Side-chain recognition between a minibinder and Immunity protein 53

The target was Immunity protein 53 from Cohaesibacter, in a sequence that may represent one domain of the protein. Its site was a set of strands bearing Tyr, Leu, Phe and Met side chains, bordered by polar loops. The binder was a helical miniprotein of 77 residues. All structures and binding effects described here were computed, and none was measured.

Target sequence: MNVSKIEAWFKDRCDGDWEHQGGITIETTDNPGWYILIEFDDLKHGVDSTIKERNILRSDSDFIMFNYQKEAQSLEISCGVNNLSEALEIFLGLED

Starting binder: HRRRRTAAVEEELEDLRPFMERFAKKAGVSAETADELFEEYEEEVDEGESEEEALSAIYRSRFDAFMYFDRELKANR

Modelled complex:
Amino acid sequence: MNVSKIEAWFKDRCDGDWEHQGGITIETTDNPGWYILIEFDDLKHGVDSTIKERNILRSDSDFIMFNYQKEAQSLEISCGVNNLSEALEIFLGLED
Amino acid sequence: HRRRRTAAVEEELEDLRPFMERFAKKAGVSAETADELFEEYEEEVDEGESEEEALSAIYRSRFDAFMYFDRELKANR
């Protein structure tokens, strides 16, 4: 995962207004794992019907779970300690 | 008495219960509390009027359980 892809995603959306509401939060969890919140206003129609097919449950420590909040225009991701890059790549793939 | 579940819903529920048991144990949440939470999720799943609604409820429950156990771990820091 090249972090410059995440930088580009954010920079492309910044217009002096959007970034007050949109963005990405990444936190560690005590389970352990990662929690990612992506706030946006323009995901494609139909993402909510396909996002559950992107869930990955390989083991207790090797997983990615998505929770799409259509009305809030946000995507939540929970994943294992080694799944941060993989989760972000999947998210970036939803864009197209 | 149970509503009829599809095989897909049954399979996902059969995976959710031991997931919750393992994560509850790691978080120091009692087996009783984990069982009560699973039963609440199971009721929500059975309220689904379609396979799609039931599966969505299971995936949401799995996510919510994971985050609940994270909060319990943080509370015990």

In the starting model, helix 3 of the binder made most of the contacts. Its Arg62, Phe63, Phe66 and Met67 lay against the target's strands, while Asp70, Leu73, Lys74 and the loop residue Arg77 gathered around target Asp30. From helix 1, Arg22 and Phe23 reached target Asp60. Each step made one mutation in the running best, initially this starting design.

The first step, Glu52 to Lys in helix 3, was predicted to weaken binding greatly. Neither side chain held a steady contact with the target. Elsewhere, binder Phe66 lost its backbone hydrogen bond to target Asn31, binder Asp70 gained one to that residue's backbone, and binder Phe19 met target Met65. Repulsion from the target's nearby Lys52 may have contributed, but the contacts did not explain so large an effect.

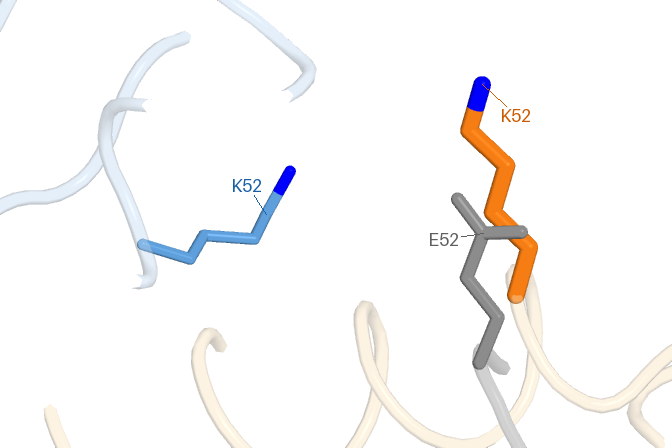
Binder Glu52 to Lys near target Lys52, with the old side chain in gray, the new one in orange and the target in blue. Here and below, any dashes link polar atoms that lie close in one sampled model; the text counts only contacts that most of the models share.

Arg62 to Glu, also in helix 3, underperformed in silico. The arginine had rested against target Leu57 and Met65. Glutamate gave up both for a hydrogen bond to target Asn55, while binder Phe19 took up contact with the vacated pair. A shorter, acidic side chain probably made a poorer cover for this nonpolar patch.

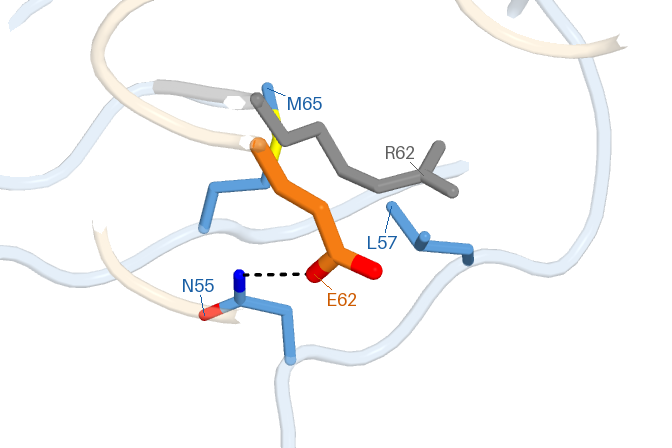
Binder Arg62 to Glu, with target Asn55, Leu57 and Met65.

In helix 1, Arg22 to Met was predicted to weaken binding. Methionine still lay against target Asp60 but could not form the arginine's salt bridge. Binder Phe19 and Phe23 gained nonpolar contacts, while binder Arg62 left target Leu57 and binder Phe66 lost its hydrogen bond. The result suggested that charge mattered here beyond simple contact.

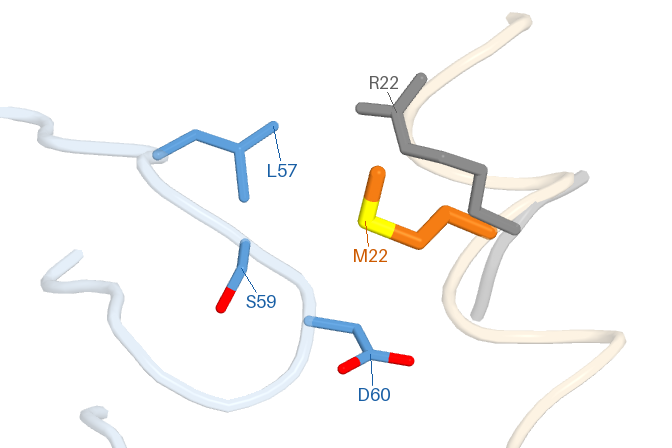
Binder Arg22 to Met, with target Leu57, Ser59 and Asp60 and the old binder superimposed on the new pose.

Phe63 to Tyr underperformed by a wide margin in silico. From the middle of helix 3, the phenylalanine had touched target Tyr35, Met65, Asn67, Glu76, Ile77 and Ser78. Tyrosine kept only Asn67, Glu76 and Ser78, the polar members of that group. Its hydroxyl, which needs both room and a hydrogen-bonding partner, probably kept the ring from seating as before.

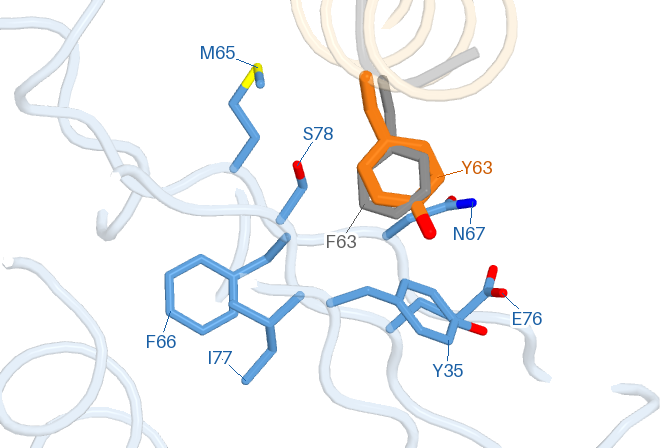
Binder Phe63 to Tyr, with target Tyr35, Met65, Phe66, Asn67, Glu76, Ile77 and Ser78.

The next step, Lys74 to His, was predicted to weaken binding severely. Near the end of helix 3, the lysine had leaned on target Asp30 and formed a salt bridge with it. The variant could not be placed reliably on the target. Histidine is shorter and mostly uncharged at neutral pH, so it was presumably a poor partner for that carboxylate.

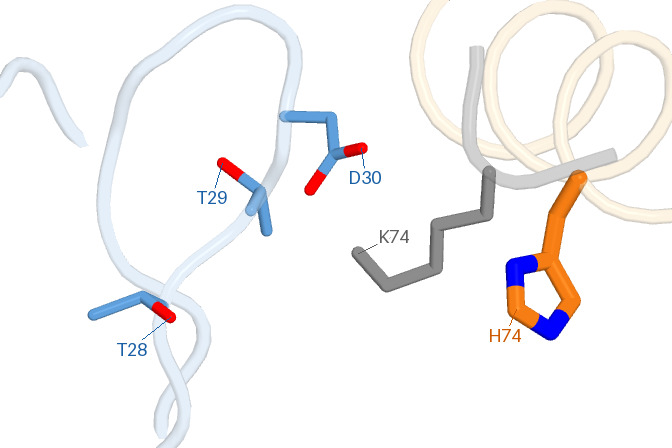
Binder Lys74 to His, with target Thr28, Thr29 and Asp30 and the variant superimposed on the earlier design's pose.

Phe19 to Trp, in helix 1, outperformed the starting design in silico. The phenylalanine had no steady target contact, and the tryptophan only grazed target Asp60. The larger ring may have filled space at the edge of the interface or steadied the binder's helices, but so light a contact did not account for the gain. The Trp19 design became the running best.

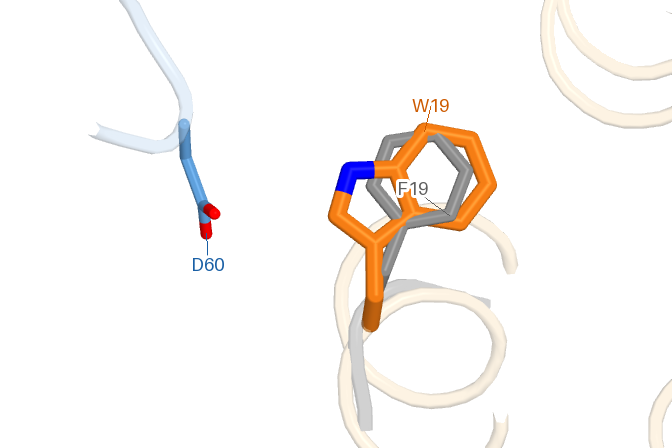
Binder Phe19 to Trp, with target Asp60.

With Trp19 in place, Arg62 to Gln was predicted to weaken binding. Glutamine preserved the contacts with target Leu57 and Met65, and binder Trp19 and Tyr59 added contacts with target Met65 and Arg54, respectively. Touching the patch was apparently not enough. Taken with the glutamate result, this pointed to arginine's length or its positive charge, opposite an acidic target.

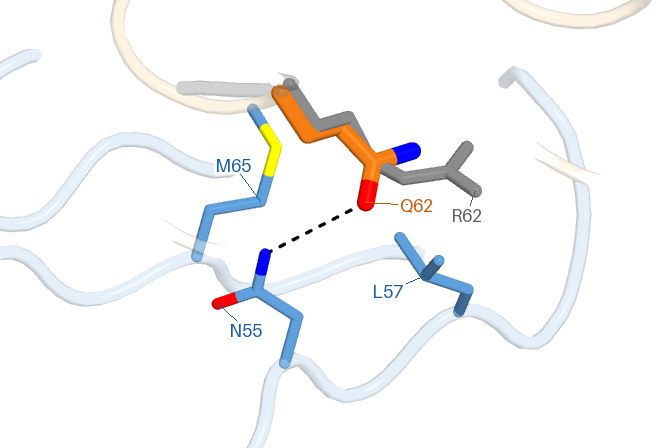
Binder Arg62 to Gln, with target Asn55, Leu57 and Met65.

Lengthening Asp70 to Glu underperformed in silico. The aspartate in helix 3 had sat against target Thr29 and hydrogen-bonded to the backbone of target Asp30, despite their like charges. Glutamate kept these contacts, pressed on Asp30 and also bonded to the backbone of target Asn31, but binder Phe66 lost its own bond to Asn31. The extra methylene may have disturbed a close fit to the loop.

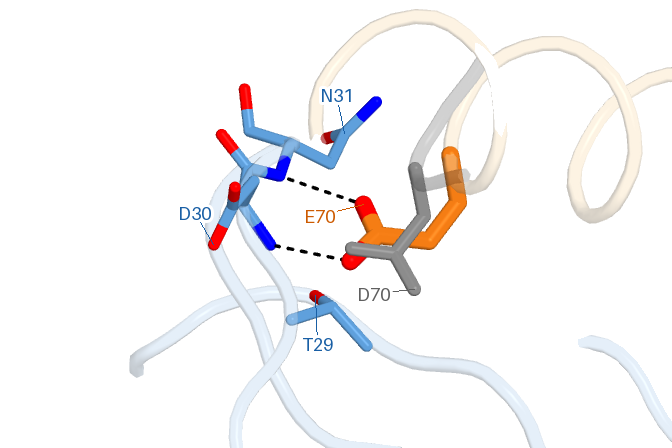
Binder Asp70 to Glu, with target Thr29, Asp30 and Asn31.

Glu52 to Asn left predicted binding essentially unchanged and was not adopted. In the running best the glutamate brushed target Lys52, whereas asparagine made no steady contact. The negative charge therefore seemed dispensable, and the earlier penalty more likely came from adding lysine than from removing glutamate.

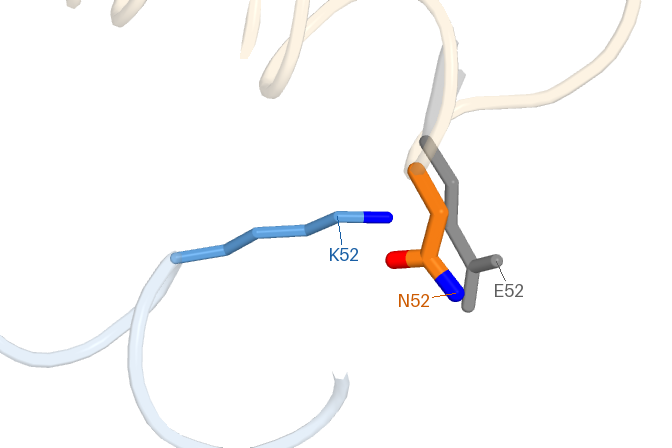
Binder Glu52 to Asn, with target Lys52.

Phe69 to Leu, in helix 3, was predicted to weaken binding. The ring's faint contact with target Asn31 disappeared, and the contacts around that residue shifted: binder Phe23, Lys26 and Asp70 engaged it, while binder Phe66 lost its hydrogen bond. The ring may have served mainly to position its neighbours.

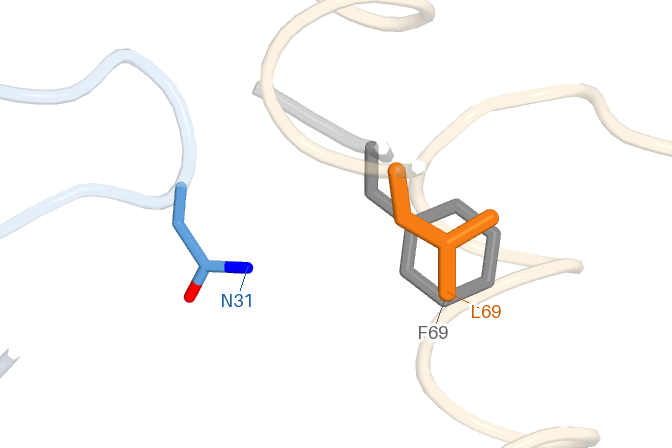
Binder Phe69 to Leu, with target Asn31.

At the same position, Phe69 to Ile underperformed heavily in silico. Isoleucine skimmed target Asn31 much as phenylalanine had, although binder Phe63 lost touch with target Phe66. Direct contacts explained little. Both aliphatic replacements may have supported the binder's fold less well, with the beta-branched isoleucine also less suited to a helix.

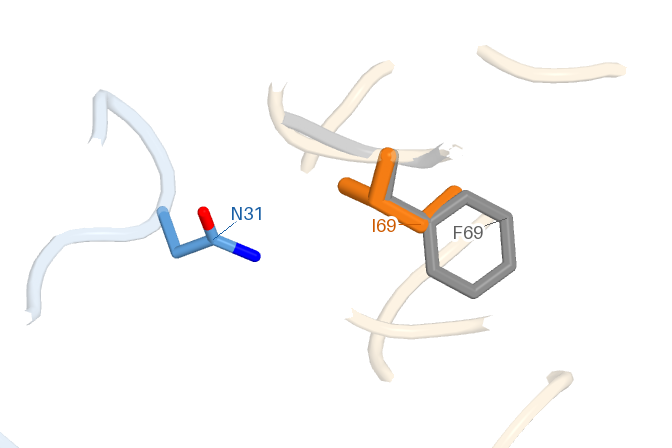
Binder Phe69 to Ile, with target Asn31.

Trimming Phe63 to Ala was predicted to weaken binding. The ring's broad contact with the strands, which in the running best included target Phe66, shrank to a light touch on target Met65. New contacts from binder Ser56 to target Lys52 and from binder Met67 to target Thr29 did not compensate. The penalty was milder than tyrosine's had been in the starting design, suggesting that a vacancy was easier to tolerate than an ill-fitting ring.

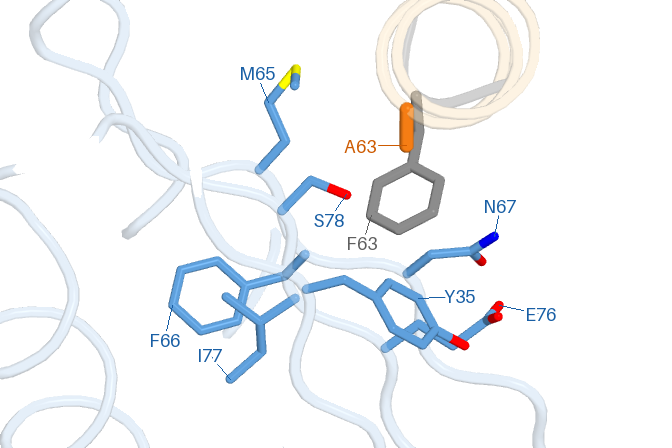
Binder Phe63 to Ala, with target Tyr35, Met65, Phe66, Asn67, Glu76, Ile77 and Ser78.

One helical turn along, Met67 to Ser was predicted to weaken binding sharply. Methionine had lain against target Tyr35, and without it the model found no dependable arrangement of the complex. A flexible, sulfur-containing side chain suits an aromatic surface, which the short, polar serine probably could not cover.

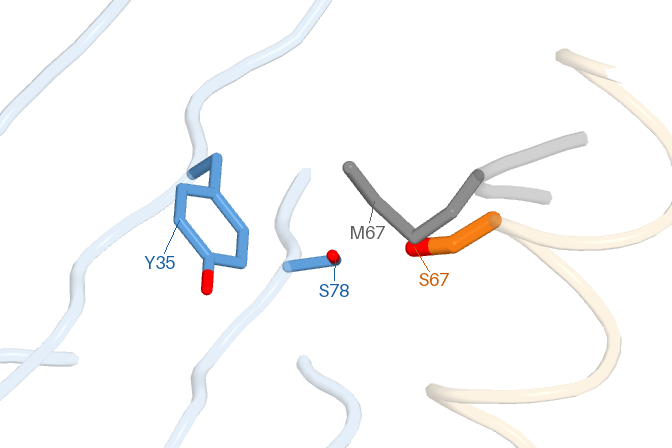
Binder Met67 to Ser, with target Tyr35 and Ser78 and the variant superimposed on the earlier design's pose.

Pro18 to Gly performed about as well as the running best in silico and was not kept. Neither residue at this helix 1 position made steady contact with the target. Although proline and glycine differ greatly in backbone flexibility, the predicted interface seemed indifferent to the exchange.

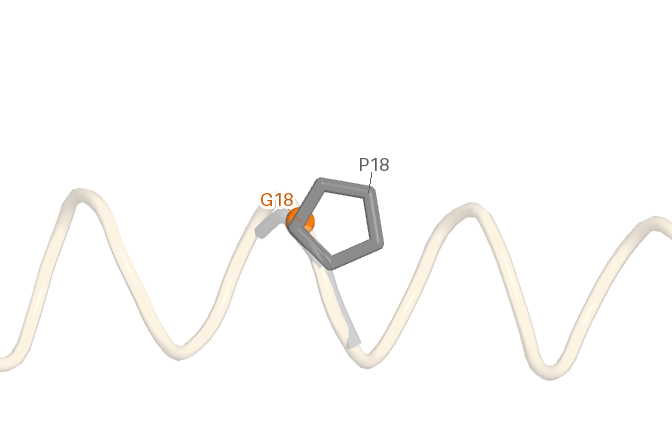
Binder Pro18 to Gly, with no target residue close enough to be drawn.

Reversing a charge with Arg22 to Glu greatly underperformed in silico. The salt bridge to target Asp60 vanished, and glutamate found no lasting partner. Binder Phe63 and Lys74 also lost packing contacts, though Trp19 and Phe23 gained some. The order of arginine, then methionine, then glutamate fitted attraction giving way to neutrality and then repulsion.

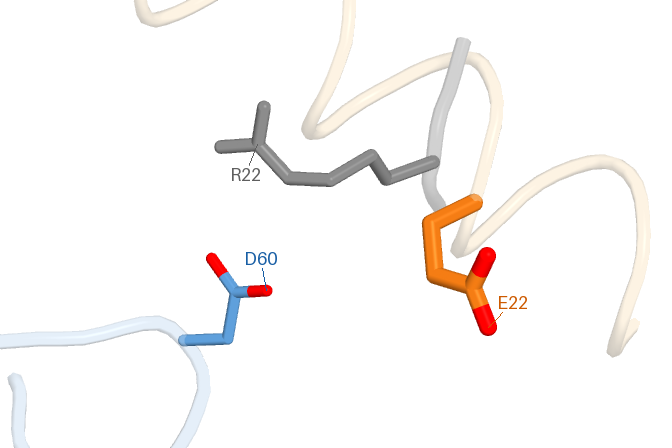
Binder Arg22 to Glu, with target Asp60.

Asp70 to Ser was predicted to weaken binding drastically. The variant yielded no trustworthy pose in place of the aspartate's fit against target Thr29 and the Asp30 backbone. Serine removed the like charge beside target Asp30, but it was probably too short to reproduce the hydrogen bond.

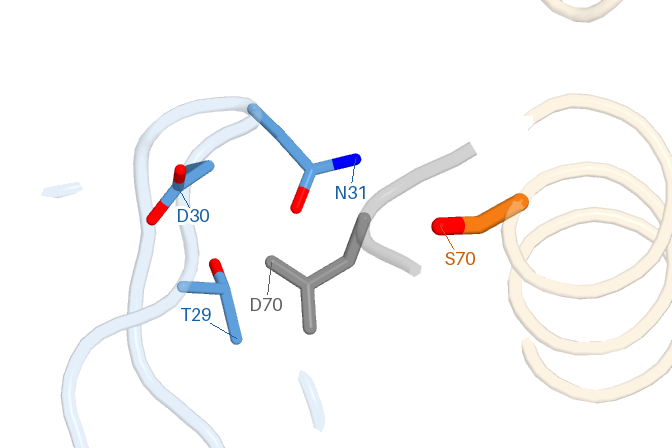
Binder Asp70 to Ser, with target Thr29, Asp30 and Asn31 and the variant superimposed on the earlier design's pose.

Asp70 to Leu also fell far behind the running best in silico, and its position on the target was again uncertain. Leucine resembles aspartate in shape, but its side chain cannot accept a hydrogen bond from the target's backbone. Together, the replacements suggested that the loop favored a carboxylate, preferably at aspartate's reach.

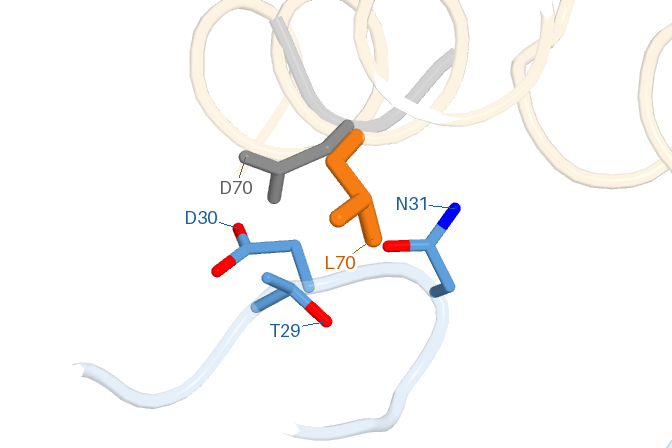
Binder Asp70 to Leu, with target Thr29, Asp30 and Asn31 and the variant superimposed on the earlier design's pose.

Tyr59 to Asp, in helix 3, was predicted to strengthen binding. The tyrosine had only brushed target Asn55. Aspartate nestled against target Arg54 and Asn55, forming a salt bridge with the arginine and hydrogen bonds with Asn55 that involved the backbone of each partner. Binder Glu12 gained a salt bridge to Arg54 as well. A compact acid apparently suited this polar loop better than a bulky ring, and the mutation was carried forward.

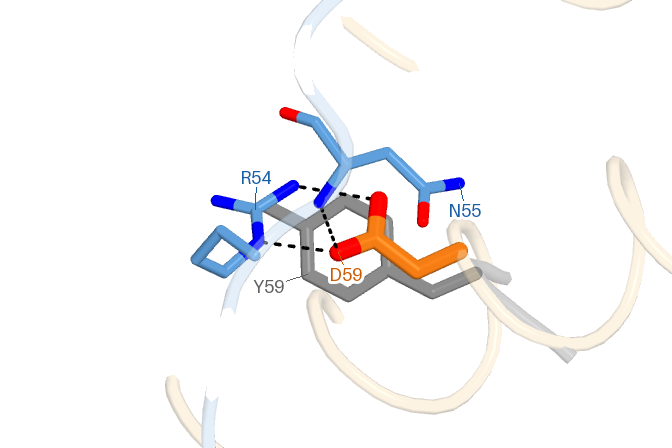
Binder Tyr59 to Asp, with target Arg54 and Asn55.

The best design overall thus combined Phe19 to Trp with Tyr59 to Asp. It far outperformed the starting design in silico, and its interface was predicted with confidence.

Final binder: HRRRRTAAVEEELEDLRPWMERFAKKAGVSAETADELFEEYEEEVDEGESEEEALSAIDRSRFDAFMYFDRELKANR

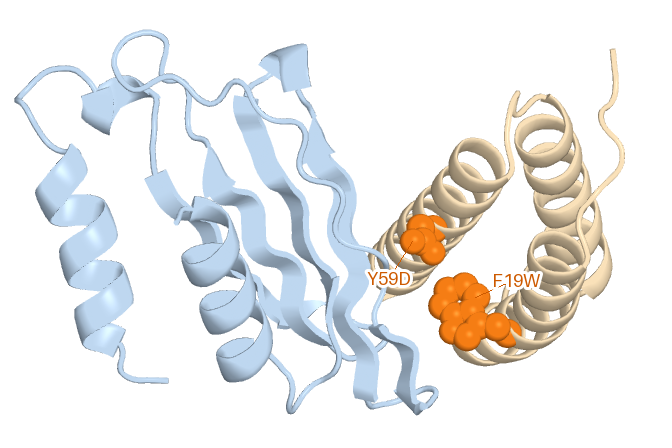
The whole final complex, with the target in pale blue, the binder in pale orange and the side chains that differ from the start as orange spheres.

Against this target, the predictions favored a nonpolar centre surrounded by well-matched polar groups. The centre called for phenylalanine at binder position 63 over the strands, methionine at 67 against target Tyr35, and the long arginine at 62 across target Leu57 and Met65. Binder Phe66 also lay against the strands and hydrogen-bonded to target Asn31, though it was never varied.

At the rim, the predictions favored positive charges at binder positions 22 and 74, facing target Asp60 and Asp30, with the untested Arg77 also pairing with Asp30. They favored aspartate at 70 for the backbone of that loop, and at 59 for target Arg54 and Asn55, assisted by binder Glu12. Tryptophan at 19 and phenylalanine at 69 were preferred despite little direct contact.

The changes to avoid, by these predictions, were a hydroxyl on the ring at binder position 63, small side chains at 63 or 67, loss of positive charge at 22, 62 or 74, longer or uncharged replacements at 70, aliphatic residues at 69 and lysine at 52. Added contacts did not by themselves improve a design, and they often accompanied weaker predicted binding when a well-matched side chain had been lost.